Engineer: The starting design is a nanobody against an Hpt domain-containing protein from Butyrivibrio. How does it sit?

Target: MDINKIISQIKEIEGTDIETALSYCADDEEIYVETVQDFIEDDRGSAVNEAFIQEDIDSYHINAHALKNLCYTIGLVPLGDKAKELDDAAKAGDFGYIKAHNDELMKAYTDTVSRLTAILNK

Starting nanobody: QVQLQESGGGLVQAGGSLRLSCAASGYTDDIAFMAWYRQAPGKEREFVAAIFLYGNTHYADSVKGRFTISRDNAKNTVYLQMNSLKPEDTAVYYCAAAVFPTPVGETYWGQGTQVTVSS

Predicted starting complex, target first:
């Protein structure tokens, strides 16, 4: 695994704040990459979508909140912002907003995970 | 605001064990992970271990297999079990919490607890 190449490629993801994310890992690039691997393996976006399918707004809140925190931890700011938006809707009890916007979150999540997976497997 | 209070430090002989605790209070809902750092005199602060809200853990190479980080979700308390202690582990140990109410996170620190390992 070429840590420098992986970091370089993650920096190319639009809106990523890797410098702030590295500061949370004491600037340890290996720990950062392990944290990105954890994000992929956790697959929190699937848990969010399962809560959507079940129409379980409490579970949606728990999982969207988790997704937001995970995204910000590794510097995925645009995806984290989308997750925060839907988490805020869940906290407000606004399932109508969630119905209107869940597909946007899922597409952004799936695209991001697919790209990170490709980066980490090279 | 998050407040962190460490406890459990002390003097121990090499090969011994200590358990550190860090209790978080205040507005804890946005804590994404908690971590232990340490700083020996004349050295830079170094990462020891982190535990993420959802259970994943990370360790510095120097402590893998000897230290275990864990969390009591009900109490917002993080523990560091330190086994097989070496004189090189002597340091002030600091608890930290990373908090993300916004994309630019904030790190809160405790005041530290002294761990001294004698030969």
């Amino acid at each position: 695994m070429d840590i420098n190449k992986i970091i370089s490629q993650i920096k190319e993801i639009e809106g990523t704040d890797i410098e702030t994310a590295l500061s949370y890992c004491a600037d340890d690039e290996e720990i950062y990459v392990e944290t990105v691997q954890d994000f992929i393996e956790d697959d929190r976006g699937s848990a969010v979508n399962e809560a959507f399918i079940q129409e379980d707004i409490d579970s949606y809140h728990i999982n969207a909140h988790a997704l937001k925190n995970l995204c910000y931890t590794i510097g995925l700011v645009p995806l984290g912002d989308k997750a925060k938006e839907l988490d805020d809707a869940a906290k407000a009890g606004d399932f109508g907003y969630i119905k209107a916007h869940n597909d946007e979150l899922m597409k952004a999540y799936t695209d991001t995970v697919s790209r990170l997976t490709a980066i980490l497997n090279k | 605001q998050v407040q962190l209070q460490e406890s459990g430090g002390g003097l121990v002989q090499a090969g011994g064990s200590l358990r550190l605790s860090c209790a978080a209070s205040g507005y804890t809902d946005d804590i994404a992970f908690m971590a232990w750092y340490r700083q020996a005199p004349g050295k830079e602060r170094e990462f020891v271990a982190a535990i993420f809200l959802y259970g994943n853990t990370h360790y510095a190479d120097s402590v893998k297999g000897r230290f275990t980080i864990s969390r009591d979700n009900a109490k917002n308390t993080v523990y560091l079990q330190m086994n097989s202690l070496k004189p090189e582990d002597t340091a002030v140990y600091y608890c930290a919490a990373a908090v993300f109410p916004t994309p630019v996170g904030e790190t809160y620190w405790g005041q530290g607890t002294q761990v001294t390992v004698s030969s």

Analyst: It lies across a mostly helical surface. Numbering each chain sequentially, binder F33, F52 and F100 gather around target T73, with F33 and F100 also touching Y24. CDR1 reaches target H65, K68 and N69, CDR2 covers E34, T35 and D38, and CDR3 meets Y72 and V77. All structures here, and all gains, losses and neutral results, are computed rather than measured. Each variant is compared with the template, the best design so far.

Engineer: What does H58N do in CDR2?

Analyst: Predicted affinity holds steady. Histidine hydrogen-bonds to target E34 and D38, while asparagine keeps only the contact with I31. Other contacts shift too, but those bonds appear dispensable. The template stays.

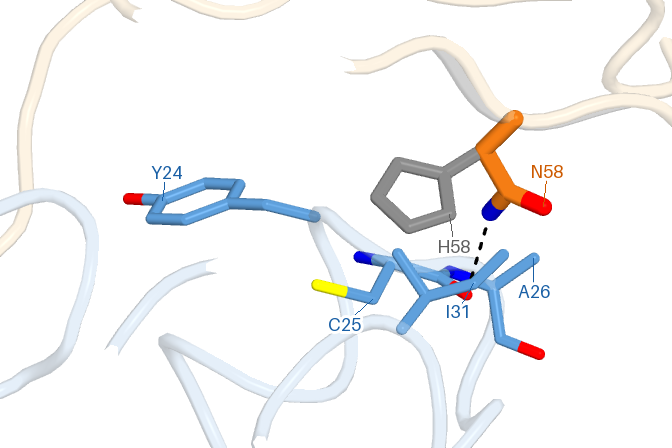
H58N near target Y24, C25, A26 and I31, with the old binder laid onto the new pose (old side chain gray, new orange, target blue). Each close-up shows one of several predicted models, with close polar atoms joined by dashes; only those that persist from model to model count as bonds in the text.

Engineer: And D29Y in CDR1?

Analyst: The predicted effect is neutral. Aspartate's backbone hydrogen bond to target H65 gives way to a tyrosine that bonds to H61 and lies against H65 and K91. The broader contact brings no evident benefit, so the replacement is not kept.

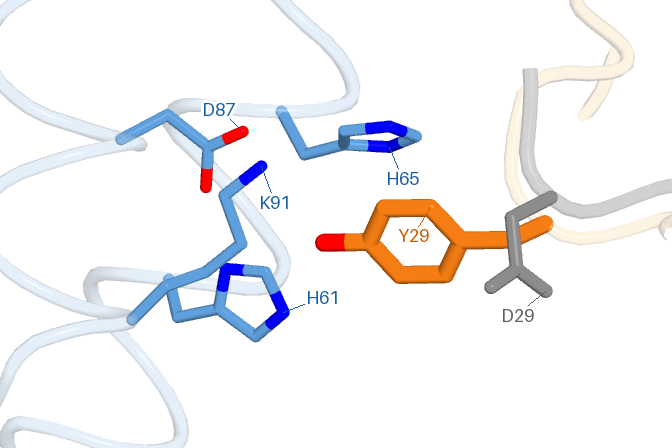
D29Y beside target H61, H65, D87 and K91.

Engineer: How does Y54S/N56L fare in CDR2?

Analyst: It is expected to make little difference. Serine loses tyrosine's packing against target A66 and L70 and only grazes D42 and R44. Leucine still touches target D38 but cannot form asparagine's hydrogen bond. Both replacements may be tolerated, or their effects may cancel. The template is unchanged.

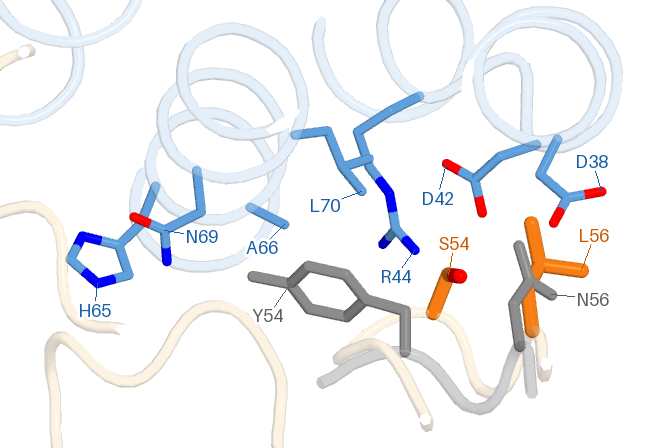
Y54S/N56L with target residues including D38, D42, R44, A66 and L70.

Engineer: What about Y54R/G105N, spanning CDR2 and CDR3?

Analyst: That is a predicted loss. In the template, Y54 rests on target A66 and L70, and the backbone of G105 bonds to target Y24. The variant cannot be placed reliably, so its contacts offer no explanation, and either replacement could be responsible.

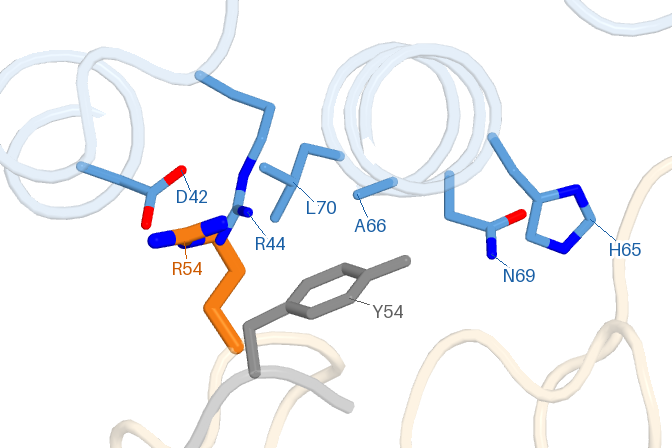
Y54R laid onto the earlier design's pose, near target D42, R44, A66 and L70.

Engineer: Suppose the variant is N56L/T107W, in the same two loops?

Analyst: Predicted affinity rises, and this becomes the template. Leucine trades the hydrogen bond to target D38 for packing against T35 and D38. Tryptophan lies against target Y24, which threonine hardly reaches. Binder F47 also meets target A26, while binder Y37 and H58 lose hydrogen bonds to Y24 and E34, respectively. Added nonpolar contact plausibly outweighs the lost bonds, though neither replacement is isolated.

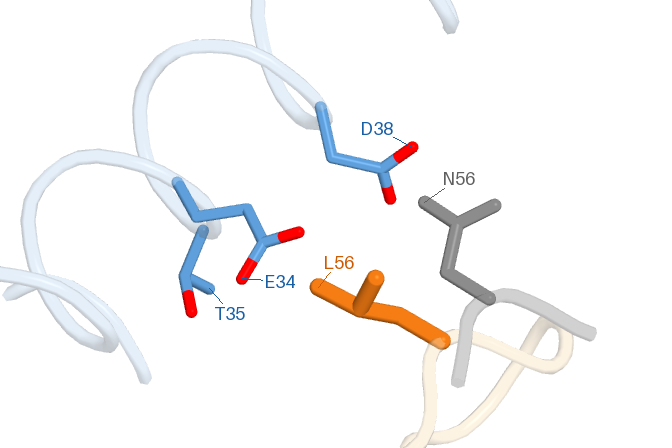
N56L beside target E34, T35 and D38.

Engineer: What happens with D30R/V104Y, in CDR1 and CDR3?

Analyst: It is computed to be strongly unfavorable. In this template, D30 only brushes target H65, K68 and N69, and V104 only brushes Y24. The variant has no dependable placement. Arginine might be repelled by target K68, or tyrosine might be too bulky, but both ideas are conjecture.

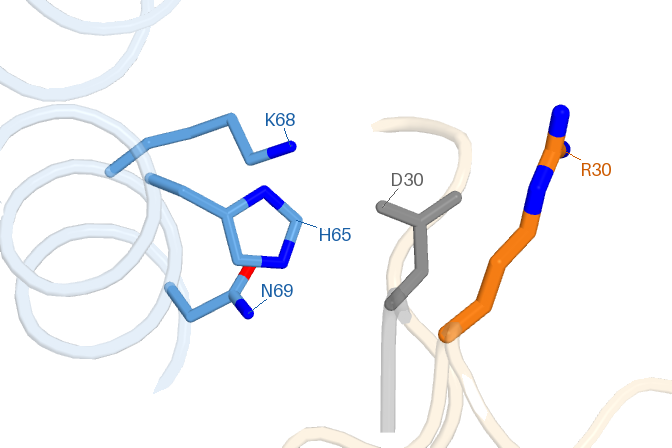
D30R with target H65, K68 and N69.

Engineer: And D29N/V104T in those loops?

Analyst: The prediction is essentially level, so the template stands. Asparagine retains the hydrogen bond to target H65, understandably, since it comes from the binder's backbone. Threonine, similar in shape to valine, stays at the fringe of target Y24. Binder L56 adds a contact with target E34.

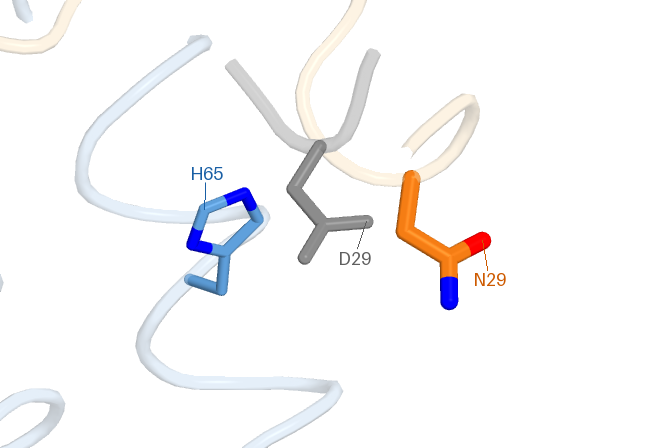
D29N beside target H65.

Engineer: How about T102V/P103L in CDR3?

Analyst: That pair is expected to hurt. Binder position 102 scarcely meets target Y72 with either side chain. Proline at 103 rests on both Y72 and V77 of the target, whereas leucine keeps only V77. Losing the ring's contact or its restraint on the loop could explain the result, although T102V may contribute.

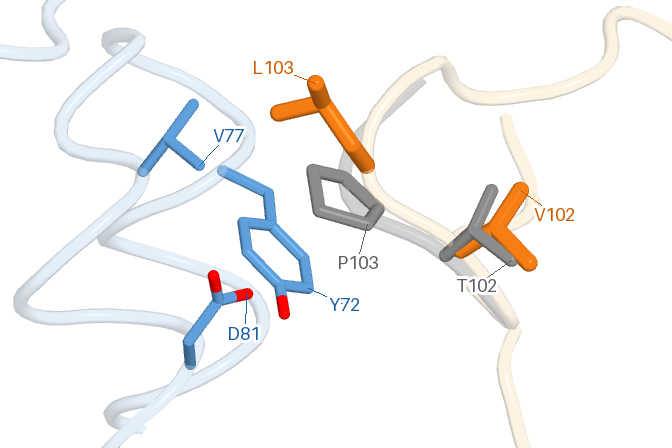
T102V/P103L near target Y72, V77 and D81.

Engineer: What does A98V do, near the start of CDR3?

Analyst: It gives a large predicted gain and joins the template. Alanine has no consistent target contact, and valine only skims target Y24, so direct contacts do not explain the size. The branched side chain may fill space beneath the loop or steady its shape.

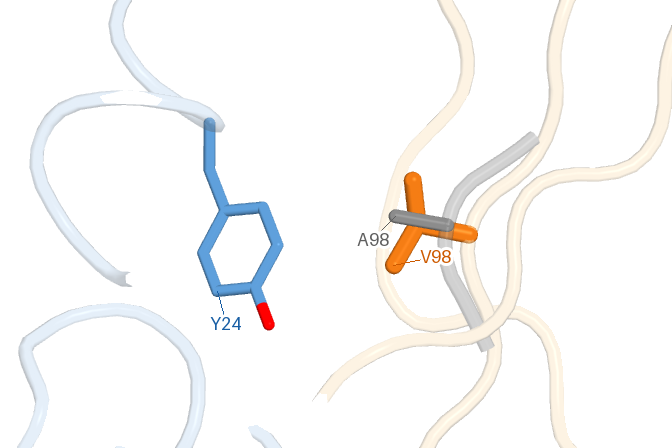
A98V near target Y24.

Engineer: And F33V/L56R, across CDR1 and CDR2?

Analyst: Predicted affinity falls sharply. Valine still touches target Y24, as phenylalanine does. Arginine gives up leucine's contact with target T35 and forms salt bridges with E34 and D38, while binder D29 gains one with K68. However, binder A32, L53 and F100 lose their packing on target N69, A66 and Y24, respectively. The charge pairs apparently fail to offset a poorer fit, which could stem from either replacement.

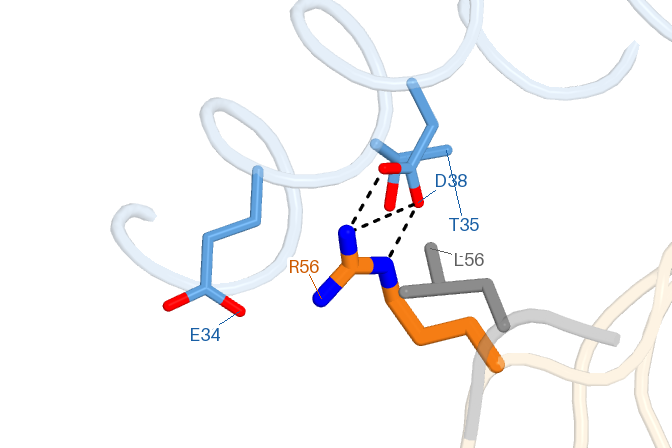
L56R beside target E34, T35 and D38.

Engineer: What about D30N/L53H, also in CDR1 and CDR2?

Analyst: It is computed to be neutral and is not carried forward. Asparagine hydrogen-bonds to target H65, which aspartate only grazes, while histidine loses leucine's packing against target A66. A polar contact gained may balance a nonpolar one lost.

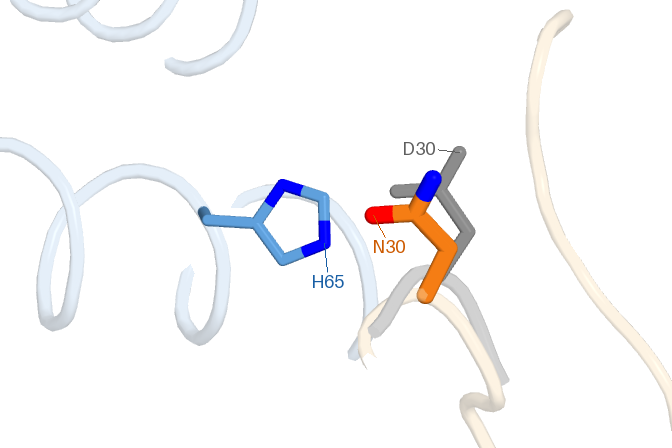
D30N beside target H65.

Engineer: How does Y54L/W107F compare?

Analyst: The predicted effect is strongly positive, making this the template. Tyrosine at 54 contacts target R44, A66 and L70; leucine keeps L70 and lies against D38 and D42. Phenylalanine at 107 preserves the contact with target Y24. Binder F52 now also reaches target Y24 and C25, and binder L56 shifts from D38 to E34. The smaller hydrophobic side chains may let the loops settle more snugly, but the credit belongs to the pair.

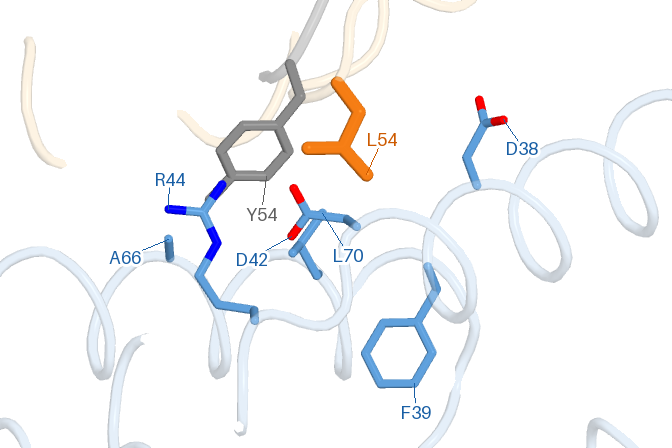
Y54L among target D38, F39, D42, R44, A66 and L70.

Engineer: What is the effect of F100L/V104W in CDR3?

Analyst: A large predicted loss. Leucine keeps phenylalanine's contacts with target Y24, Y72 and T73, but loses N69 and the backbone hydrogen bond to K68. Tryptophan finds no steady contact where valine lightly touches the target. Binder A32, F33 and L53 also lose packing, although D30 gains a salt bridge to target K68 and V98 settles against Y24. The aromatic ring at 100 may help seat the interface, though bulk at 104 could also be the problem.

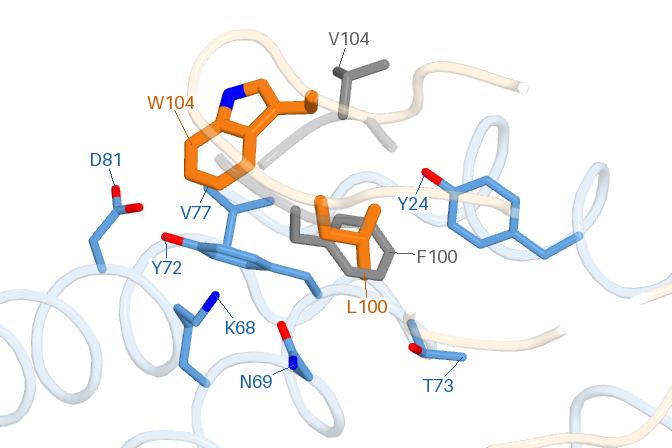
F100L/V104W with target residues including Y24, K68, N69, Y72 and T73.

Engineer: And F52P/H58Y in CDR2?

Analyst: It is expected to hurt badly. Proline loses phenylalanine's contacts with target Y24, C25, T35 and T73. Histidine at 58 bonds to the target's C25 backbone in this template; tyrosine bonds to the Y24 backbone instead and retains packing only on I31. Binder L56 also leaves target E34 and T35. An emptied patch or a reshaped loop is a plausible cause.

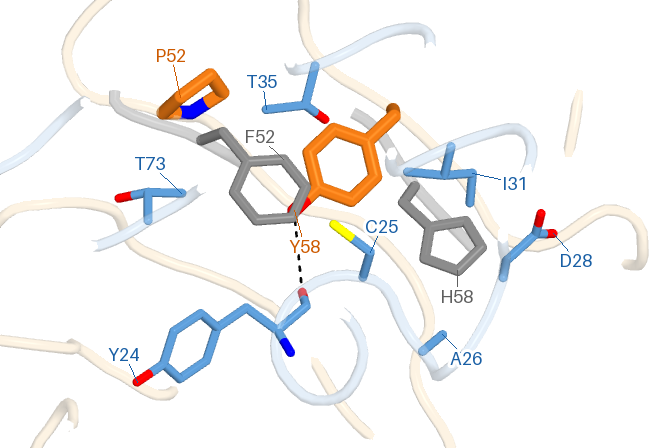
F52P/H58Y with target residues including Y24, C25, I31, T35 and T73.

Engineer: What does F52S do by itself?

Analyst: Predicted affinity falls. Serine makes no lasting contact with the patch phenylalanine covers, and binder H58 loses its bond to the target's C25 backbone and its contact with D28. As with proline, the result suggests that this position needs a large hydrophobic side chain.

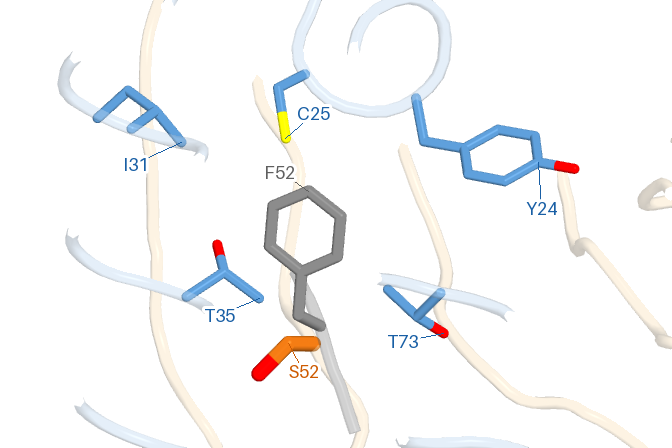
F52S near target Y24, C25, I31, T35 and T73.

Engineer: Which design comes out best overall?

Analyst: The template carrying Y54L/N56L/A98V/T107F, a large predicted gain over the start, with a confidently modelled interface.

Its sequence: QVQLQESGGGLVQAGGSLRLSCAASGYTDDIAFMAWYRQAPGKEREFVAAIFLLGLTHYADSVKGRFTISRDNAKNTVYLQMNSLKPEDTAVYYCAAVVFPTPVGEFYWGQGTQVTVSS

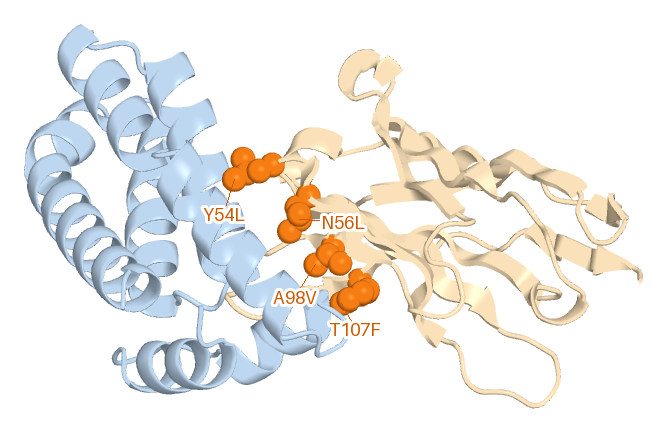
The final complex, with the target pale blue, the binder pale orange and side chains that differ from the start as orange spheres.

Engineer: So what does this target want from a binder?

Analyst: The predictions favor aromatic packing around target Y24 and T73, supplied by binder F33, F52 and F100, with F107 also on Y24 and P103 on Y72 and V77. Single replacements support phenylalanine at 52 and valine at 98, even though the valine hardly touches the target. Paired replacements favor leucines at 54 and 56, lying along target E34 to D42 despite that stretch's acidity. Binder position 29 is tolerant, and extra hydrogen bonds or salt bridges bring no reliable predicted gain.

The predictions argue against removing the ring at binder position 52. With less certainty, because the replacements come in pairs, they also disfavor shrinking F33 or F100, replacing P103 or G105, putting a large aromatic at 104, and placing arginine at 30, 54 or 56.